# Designing a minibinder for a MEDS domain-containing protein

The target is a MEDS domain-containing protein from Candidatus Nitrosotenuis uzonensis.

Target sequence: MSEQGEPVKFIQALKEKVSLVMFYEDMAYSRSLEYLFLRLGLERGQKTMYLLRDTAKNVEDHAILLGIDPSLVRSKIQVFNTTAQKREHIIQAVEAFIATQKNTPTRIILQNNEFSTEQQTDLIRIESALSELYAKNNISVLVSYDAEPLSDASFMQQVINMHDHVIFAPTFGKGLVIKTR

Starting binder: MRRRRIENAISYFYDSRPFRRKYRKKLDKYYEEFVELVKNASPEDREEIREIFAELLDGFPPSEEEYELFVEEMEKIIEKLKKLIKEREEEEE

Predicted structure:
């Protein structure tokens, strides 16, 4: 039976390294879940690489609302702006971050909120590289996708199959988590 | 079995009522306004803003009528918070 549950409680209960993919419909719910995942890492002394499009200042601003000390963001969170970055550079940046952690547990959050201008092929290749890194390293991974520009069920299925769980997050309290493997 | 469950979940997710897409941009705008409010607030006001934000999200409506009222409620609360914080800043010193 697939694991079904409320996404907030699911993330709060995580104990081991995990690979997650999330599909969301609004910023409030998605950021709450992403920052919950991030906060769990901070509580465990784990550094996070947060890869997102556009400005790095948004991470500190969101952290303030979501109850995370912005000084911890500056010291424990490496923000990487993926705007105008080639696939290879994104993968290389993640590899470099992992290498600096020397096998201590770490976290990777990859947010995809403006990928409608990008090729699905590049996203699949990034996901494949992350899956390999997850298998070989002591890292937890959360990849999020804005569902608004994404309508290809075949693409969604391919990505879902690369993670341990999928989170569907359409609204607070109405999401679900399904174990994929 | 897991493949079928995932396919059903994808279908369920996209069978979401179009009214959520109708209000998506407003909700994102209001979230950004909460971010801006808390960023510029005193430590005491930050706690109040966070509490209000958490209460709004906990009460998320299940129907189209409730969803529209929820969006209207967020707008009113944001405007009230802006006025209260401005008044407190002008009175405190």
């Amino acid at each position: 039976m697939s694991e079904q549950g409320e996404p907030v409680k699911f993330i709060q209960a995580l104990k081991e390294k995990v690979s997650l993919v999330m599909f969301y419909e609004d910023m409030a719910y998605s950021r709450s879940l992403e920052y919950l995942f991030l906060r769990l890492g901070l509580e465990r002394g784990q550094k996070t690489m947060y890869l997102l499009r556009d400005t790095a200042k948004n991470v500190e601003d969101h952290a303030i609302l979501l109850g995370i000390d912005p000084s911890l963001v500056r010291s424990k969170i490496q923000v990487f702006n993926t705007t105008a970055q080639k696939r290879e550079h994104i993968i290389q940046a993640v590899e470099a971050f992992i290498a600096t952690q020397k096998n201590t547990p770490t976290r990777i959050i990859l947010q995809n909120n403006e990928f409608s201008t990008e090729q699905q092929t590049d996203l699949i290749r990034i996901e494949s590289a992350l899956s390999e890194l997850y298998a070989k390293n002591n890292i937890s991974v959360l990849v999020s996708y804005d569902a608004e520009p994404l309508s290809d069920a075949s693409f969604m299925q391919q990505v879902i199959n690369m993670h341990d769980h999928v989170i569907f997050a359409p609204t607070f309290g109405k999401g679900l988590v399904i174990k994929t493997r | 079995m897991r493949r079928r469950r995932i396919e059903n979940a994808i279908s369920y997710f996209y069978d979401s009522r179009p009214f959520r897409r109708k209000y998506r941009k407003k909700l994102d705008k209001y979230y950004e306004e909460f971010v801006e409010l808390v960023k510029n607030a005193s430590p005491e006001d930050r706690e109040e803003i966070r509490e209000i934000f958490a209460e709004l999200l906990d009460g998320f409506p299940p129907s189209e009528e409730e969803y529209e009222l929820f969006v209207e409620e967020m707008e009113k609360i944001i405007e009230k918070l802006k006025k209260l914080i401005k008044e407190r800043e002008e009175e405190e010193e």

All structures and changes in binding described here are computed predictions, not laboratory measurements.

1. What do the binder mutations Y14M, R17V and A54R do? Y14 hydrogen-bonds to the backbone of target L150 and rests against M156, while the other two have no steady partner. The variant ranks higher than the start and becomes the template, the design on which further mutations are made. M14 lies against target L150 and M156, V17 grazes E25 and A147, and R54 stays free. Flexible methionine may suit this nonpolar patch, though its contribution is not isolated.

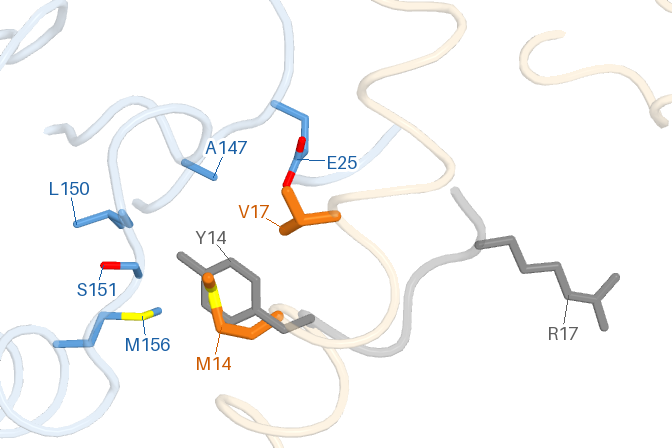
Y14M and R17V near target E25, A147, L150 and M156, with old side chains gray, new ones orange and target residues blue. Each close-up shows one of several predicted models, with close polar atoms joined by dashes; the text goes by what most predictions agree on, which may be fewer bonds.

2. How do E7D, I10P and D28L fare? E7 grazes target Q157, I10 sits among A153, M156, Q157, I160 and F168, and D28 hydrogen-bonds to the M27 backbone. Predicted affinity falls sharply. The binder shifts, P10 reaches only target A153 and M156, and L28 loses the hydrogen bond. Proline may also distort the first helix.

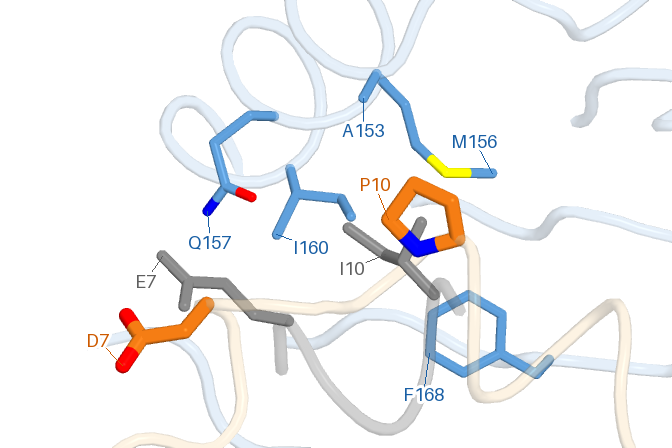
I10P and E7D near target A153, M156, Q157, I160 and F168.

3. What follows from R2N, V35T and R46L? R2 touches target K179 and T180, V35 meets D61, H62 and L65, and R46 leans on I64. The set is predicted to be highly damaging. The binder cannot be placed reliably, so a cost from making position 35 more polar is only a guess.

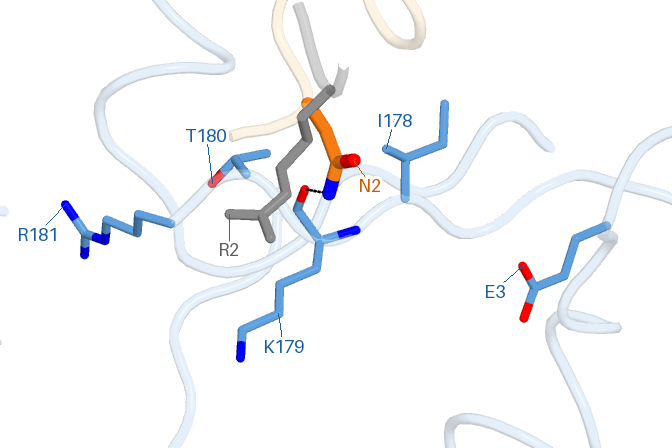
R2N near target K179, T180 and R181.

4. What about R5T with R20H? R5 forms a salt bridge with target E3, and R20 forms one with E25 while touching P170. This variant ranks lower than the template. T5 only brushes target I178, and H20 contacts E25, P170 and T171. Both bridges disappear and binder E36 comes near the like-charged target D61, but which change matters is unclear.

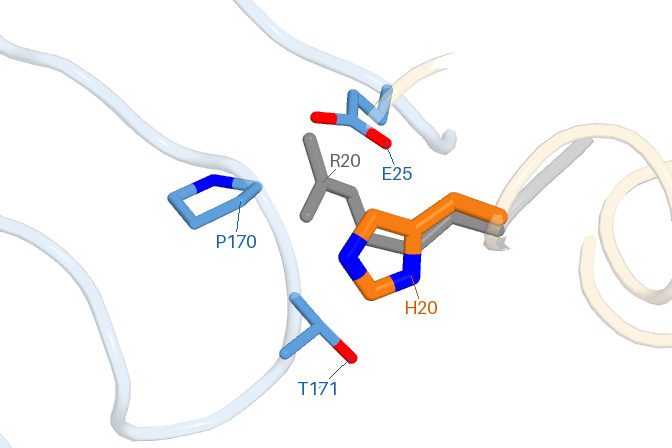
R20H near target E25, P170 and T171.

5. How does the complex respond to I10M, Y31L and R50A? I10 occupies the patch around target M156. Y31 contacts target M27, A28, R31 and L65 and hydrogen-bonds to H62, while R50 bonds to the backbone of I64 and L65. The mutations are predicted to destabilize the complex greatly. M10 loses target Q157 and I160, L31 loses R31, L65 and the H62 bond, and A50 scarcely reaches L65. These losses probably add up.

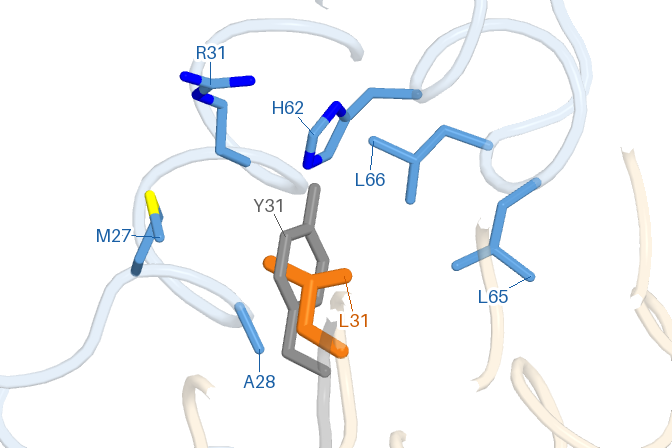
Y31L near target M27, A28, R31, H62 and L65.

6. Where do A9E, Y31F and K39Y lead? A9 lies against target F168, Y31 bonds to H62, and K39 forms a salt bridge with D61. The variant ranks far lower, and no dependable binding mode emerges. Possible causes are a charge beside target F168, the missing tyrosine hydroxyl at 31 and the removal of lysine's charge.

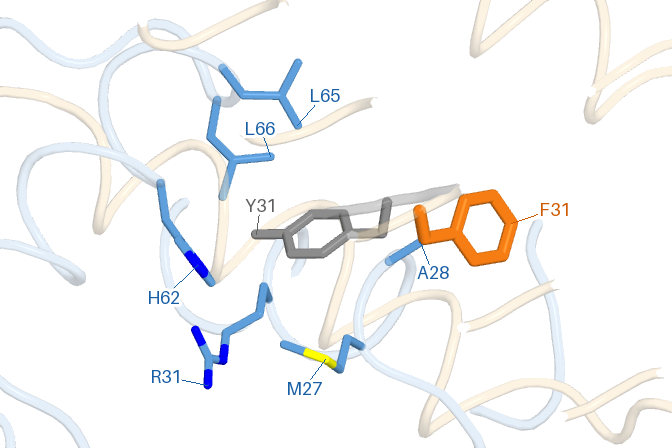
Y31F, laid onto the template's pose, near target M27, H62 and L65.

7. Do R2K and K82R make a difference? R2 rests on target K179 and T180, and K82 has no lasting target contact. The pair is predicted to be tolerated, ranking about the same, and is not kept. K2 skims target K179, T180 and R181, while R82 remains free. Close packing at position 2 seems dispensable, at least when the charge is preserved.

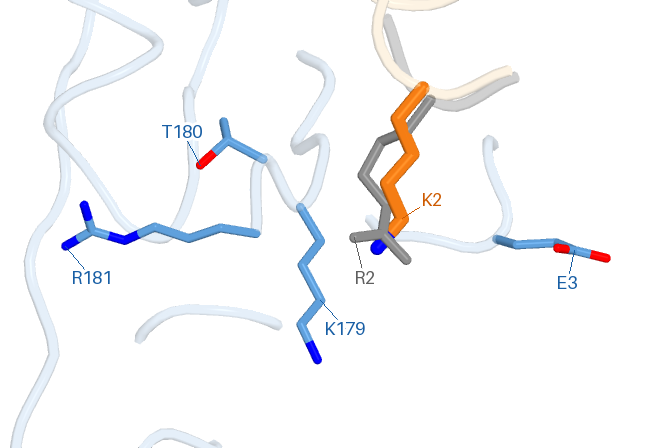
R2K near target K179, T180 and R181.

8. What happens with R2F and Y31K? R2 lies by target K179 and T180, and Y31 spans M27, H62 and L65. The combination is computed to be strongly unfavorable, leaving the binder's position uncertain. A charged lysine plausibly substitutes poorly for a ring packed against nonpolar groups, although R2F may contribute.

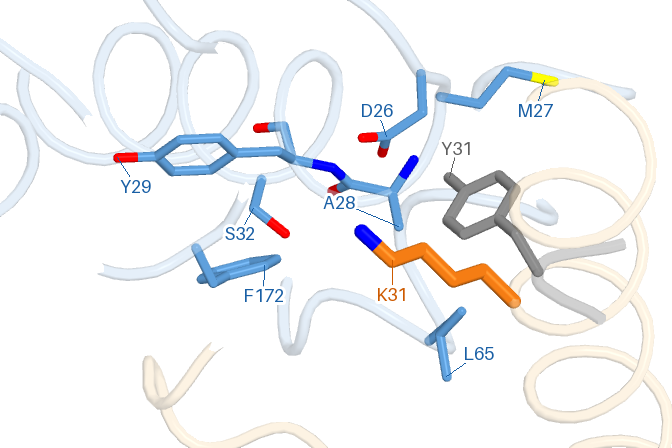
Y31K, laid onto the template's pose, near target M27, A28 and L65.

9. How do I10L, Y31F and R50E compare with the template? I10 contacts the patch around target M156, Y31 bonds to H62, and R50 bonds to the backbone of I64 and L65. Predicted affinity falls steeply, with no trustworthy structure to inspect. Phenylalanine and glutamate cannot donate the original side-chain hydrogen bonds, which may be part of the reason.

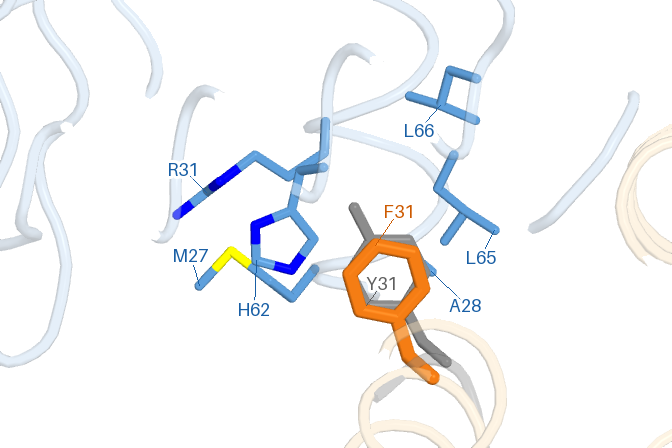
Y31F near target M27, A28, H62 and L65.

10. What is the effect of R5L, Y31R and L57Y? R5 pairs with target E3, Y31 sits against M27, H62 and L65, and L57 touches A28 and F172. The variant is predicted to be severely damaging, and its placement is unresolved. Both Y31 and L57 border target A28, so added charge and bulk may fit badly there.

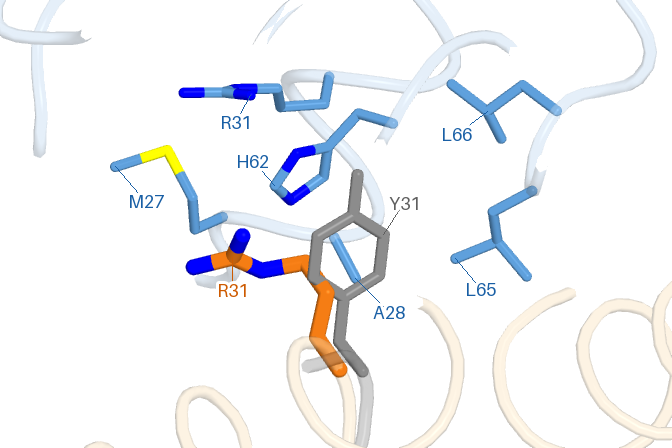
Y31R near target A28, R31, H62 and L65.

11. What comes of V35M and F53I? V35 meets target D61, H62 and L65, and F53 meets A28 and L65. This pair ranks far lower and yields no reliable arrangement. Both replacements are hydrophobic, which suggests that side-chain shape also matters around target L65.

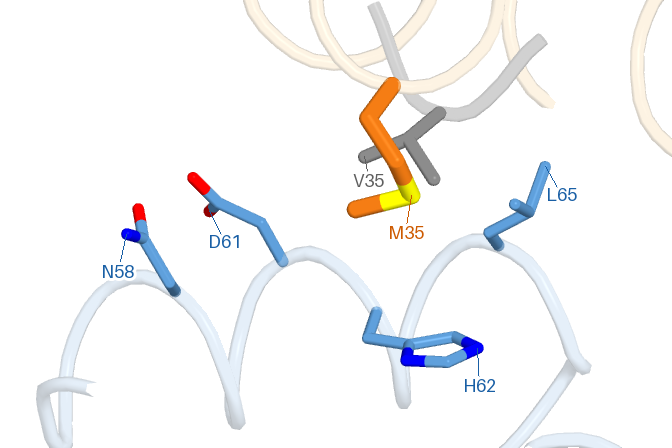
V35M near target N58, D61, H62 and L65.

12. How does R5N fare alongside R20Y? The two arginines form salt bridges with target E3 and E25, respectively. Predicted affinity is about unchanged, and the template stays. N5 grazes target I178, Y20 lies on P170, T171 and K174, and binder R21 and R24 take up bridges to target E25. That compensation may explain the contrast with variant 4, which loses the same original bridges.

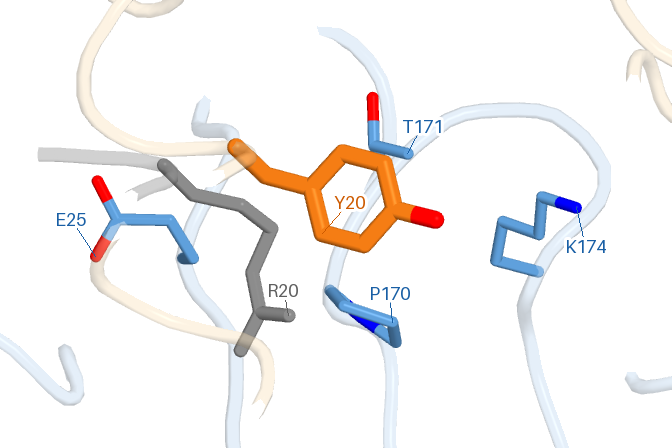
R20Y near target E25, P170, T171 and K174.

13. What do D28Y, F34I and P61S bring? D28 bonds to the backbone of target M27 near the like-charged D26, F34 touches L65, and P61 touches T171. They are predicted to destabilize the complex markedly, and the new contacts cannot be assigned. As in variant 2, the aspartate's hydrogen bond may be worth more than relief from repulsion, but the other mutations cloud the comparison.

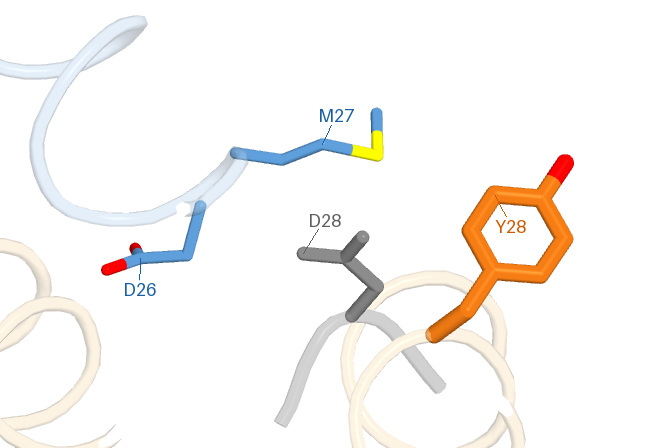
D28Y, laid onto the template's pose, near target D26 and M27.

14. What about the loop mutations F60E and S63T? F60 only brushes target T171, and S63 has no steady partner. The pair is predicted to be advantageous, and this variant becomes the template. Neither new residue holds a target contact, so direct interactions do not explain the gain. Elsewhere, binder M14 gains target S151 and binder F19 and R20 gain F172, while I6 and R20 lose packing against T180 and E25, respectively.

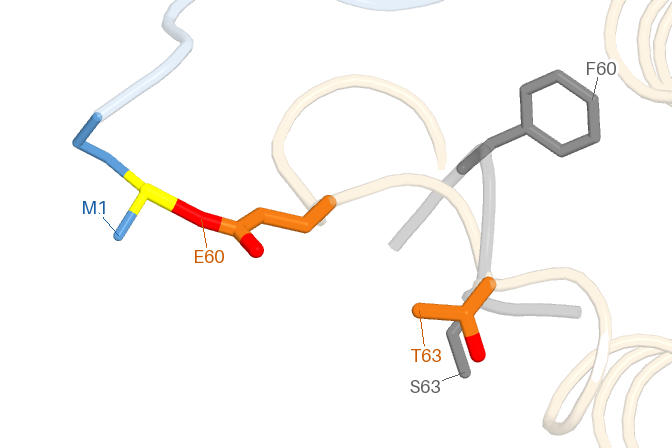
F60E and S63T with target M1, the old binder laid onto the new pose.

15. What results from F13L, L57D and G59R? F13 nestles among target F23, Y24, E25, A147, F168, A169 and P170, L57 touches A28, and G59 has no steady partner. The variant is computed to be unfavorable. L13 retains only target E25, A147 and F168, D57 meets F172, and R59 skims F172 and K174. Leucine probably underfills the ring's site, though the two new charges could also matter.

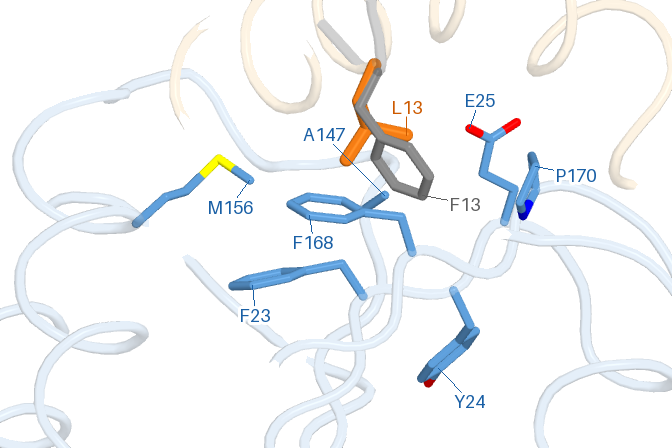
F13L near target F23, Y24, E25, A147, F168 and P170.

The best design overall is variant 14, which carries Y14M, R17V, A54R, F60E and S63T and ranks far higher than the start.

Final binder: MRRRRIENAISYFMDSVPFRRKYRKKLDKYYEEFVELVKNASPEDREEIREIFRELLDGEPPTEEEYELFVEEMEKIIEKLKKLIKEREEEEE

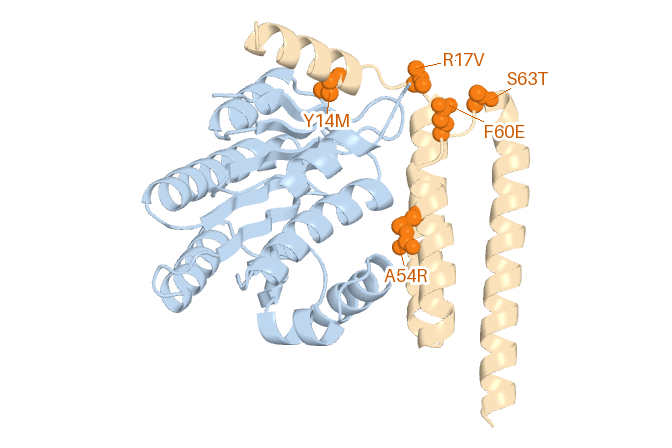
The whole final complex, with the target pale blue, the binder pale orange and side chains that differ from the start as orange spheres.

The predictions favor a binder that covers two largely nonpolar regions, although every variant combines mutations, so single-position preferences are inferences. In the first helix, they favor small A9, branched I10, aromatic F13 and flexible M14 against the target surface around L150, M156, I160 and F168. At the other region, binder Y31 supplies both a ring and a hydrogen bond to target H62, while compact V35 and aromatic F34 and F53 surround target L65.

Polar side chains complete the modelled interface. Binder D28 and R50 hydrogen-bond to the backbone of target M27 and I64, and positively charged R20, R24 and K39 pair with the target's acidic residues. Binder positions 2, 5 and 20 accept some substitutions, and position 60 needs no aromatic ring.

The predictions argue against proline at binder position 10, smaller side chains at 13 and 31, new charges at nonpolar contacts, and removal of the hydrogen bonds from 28, 31 and 50. Around target L65, they favor keeping the existing side-chain shapes, since even hydrophobic replacements can rank far lower.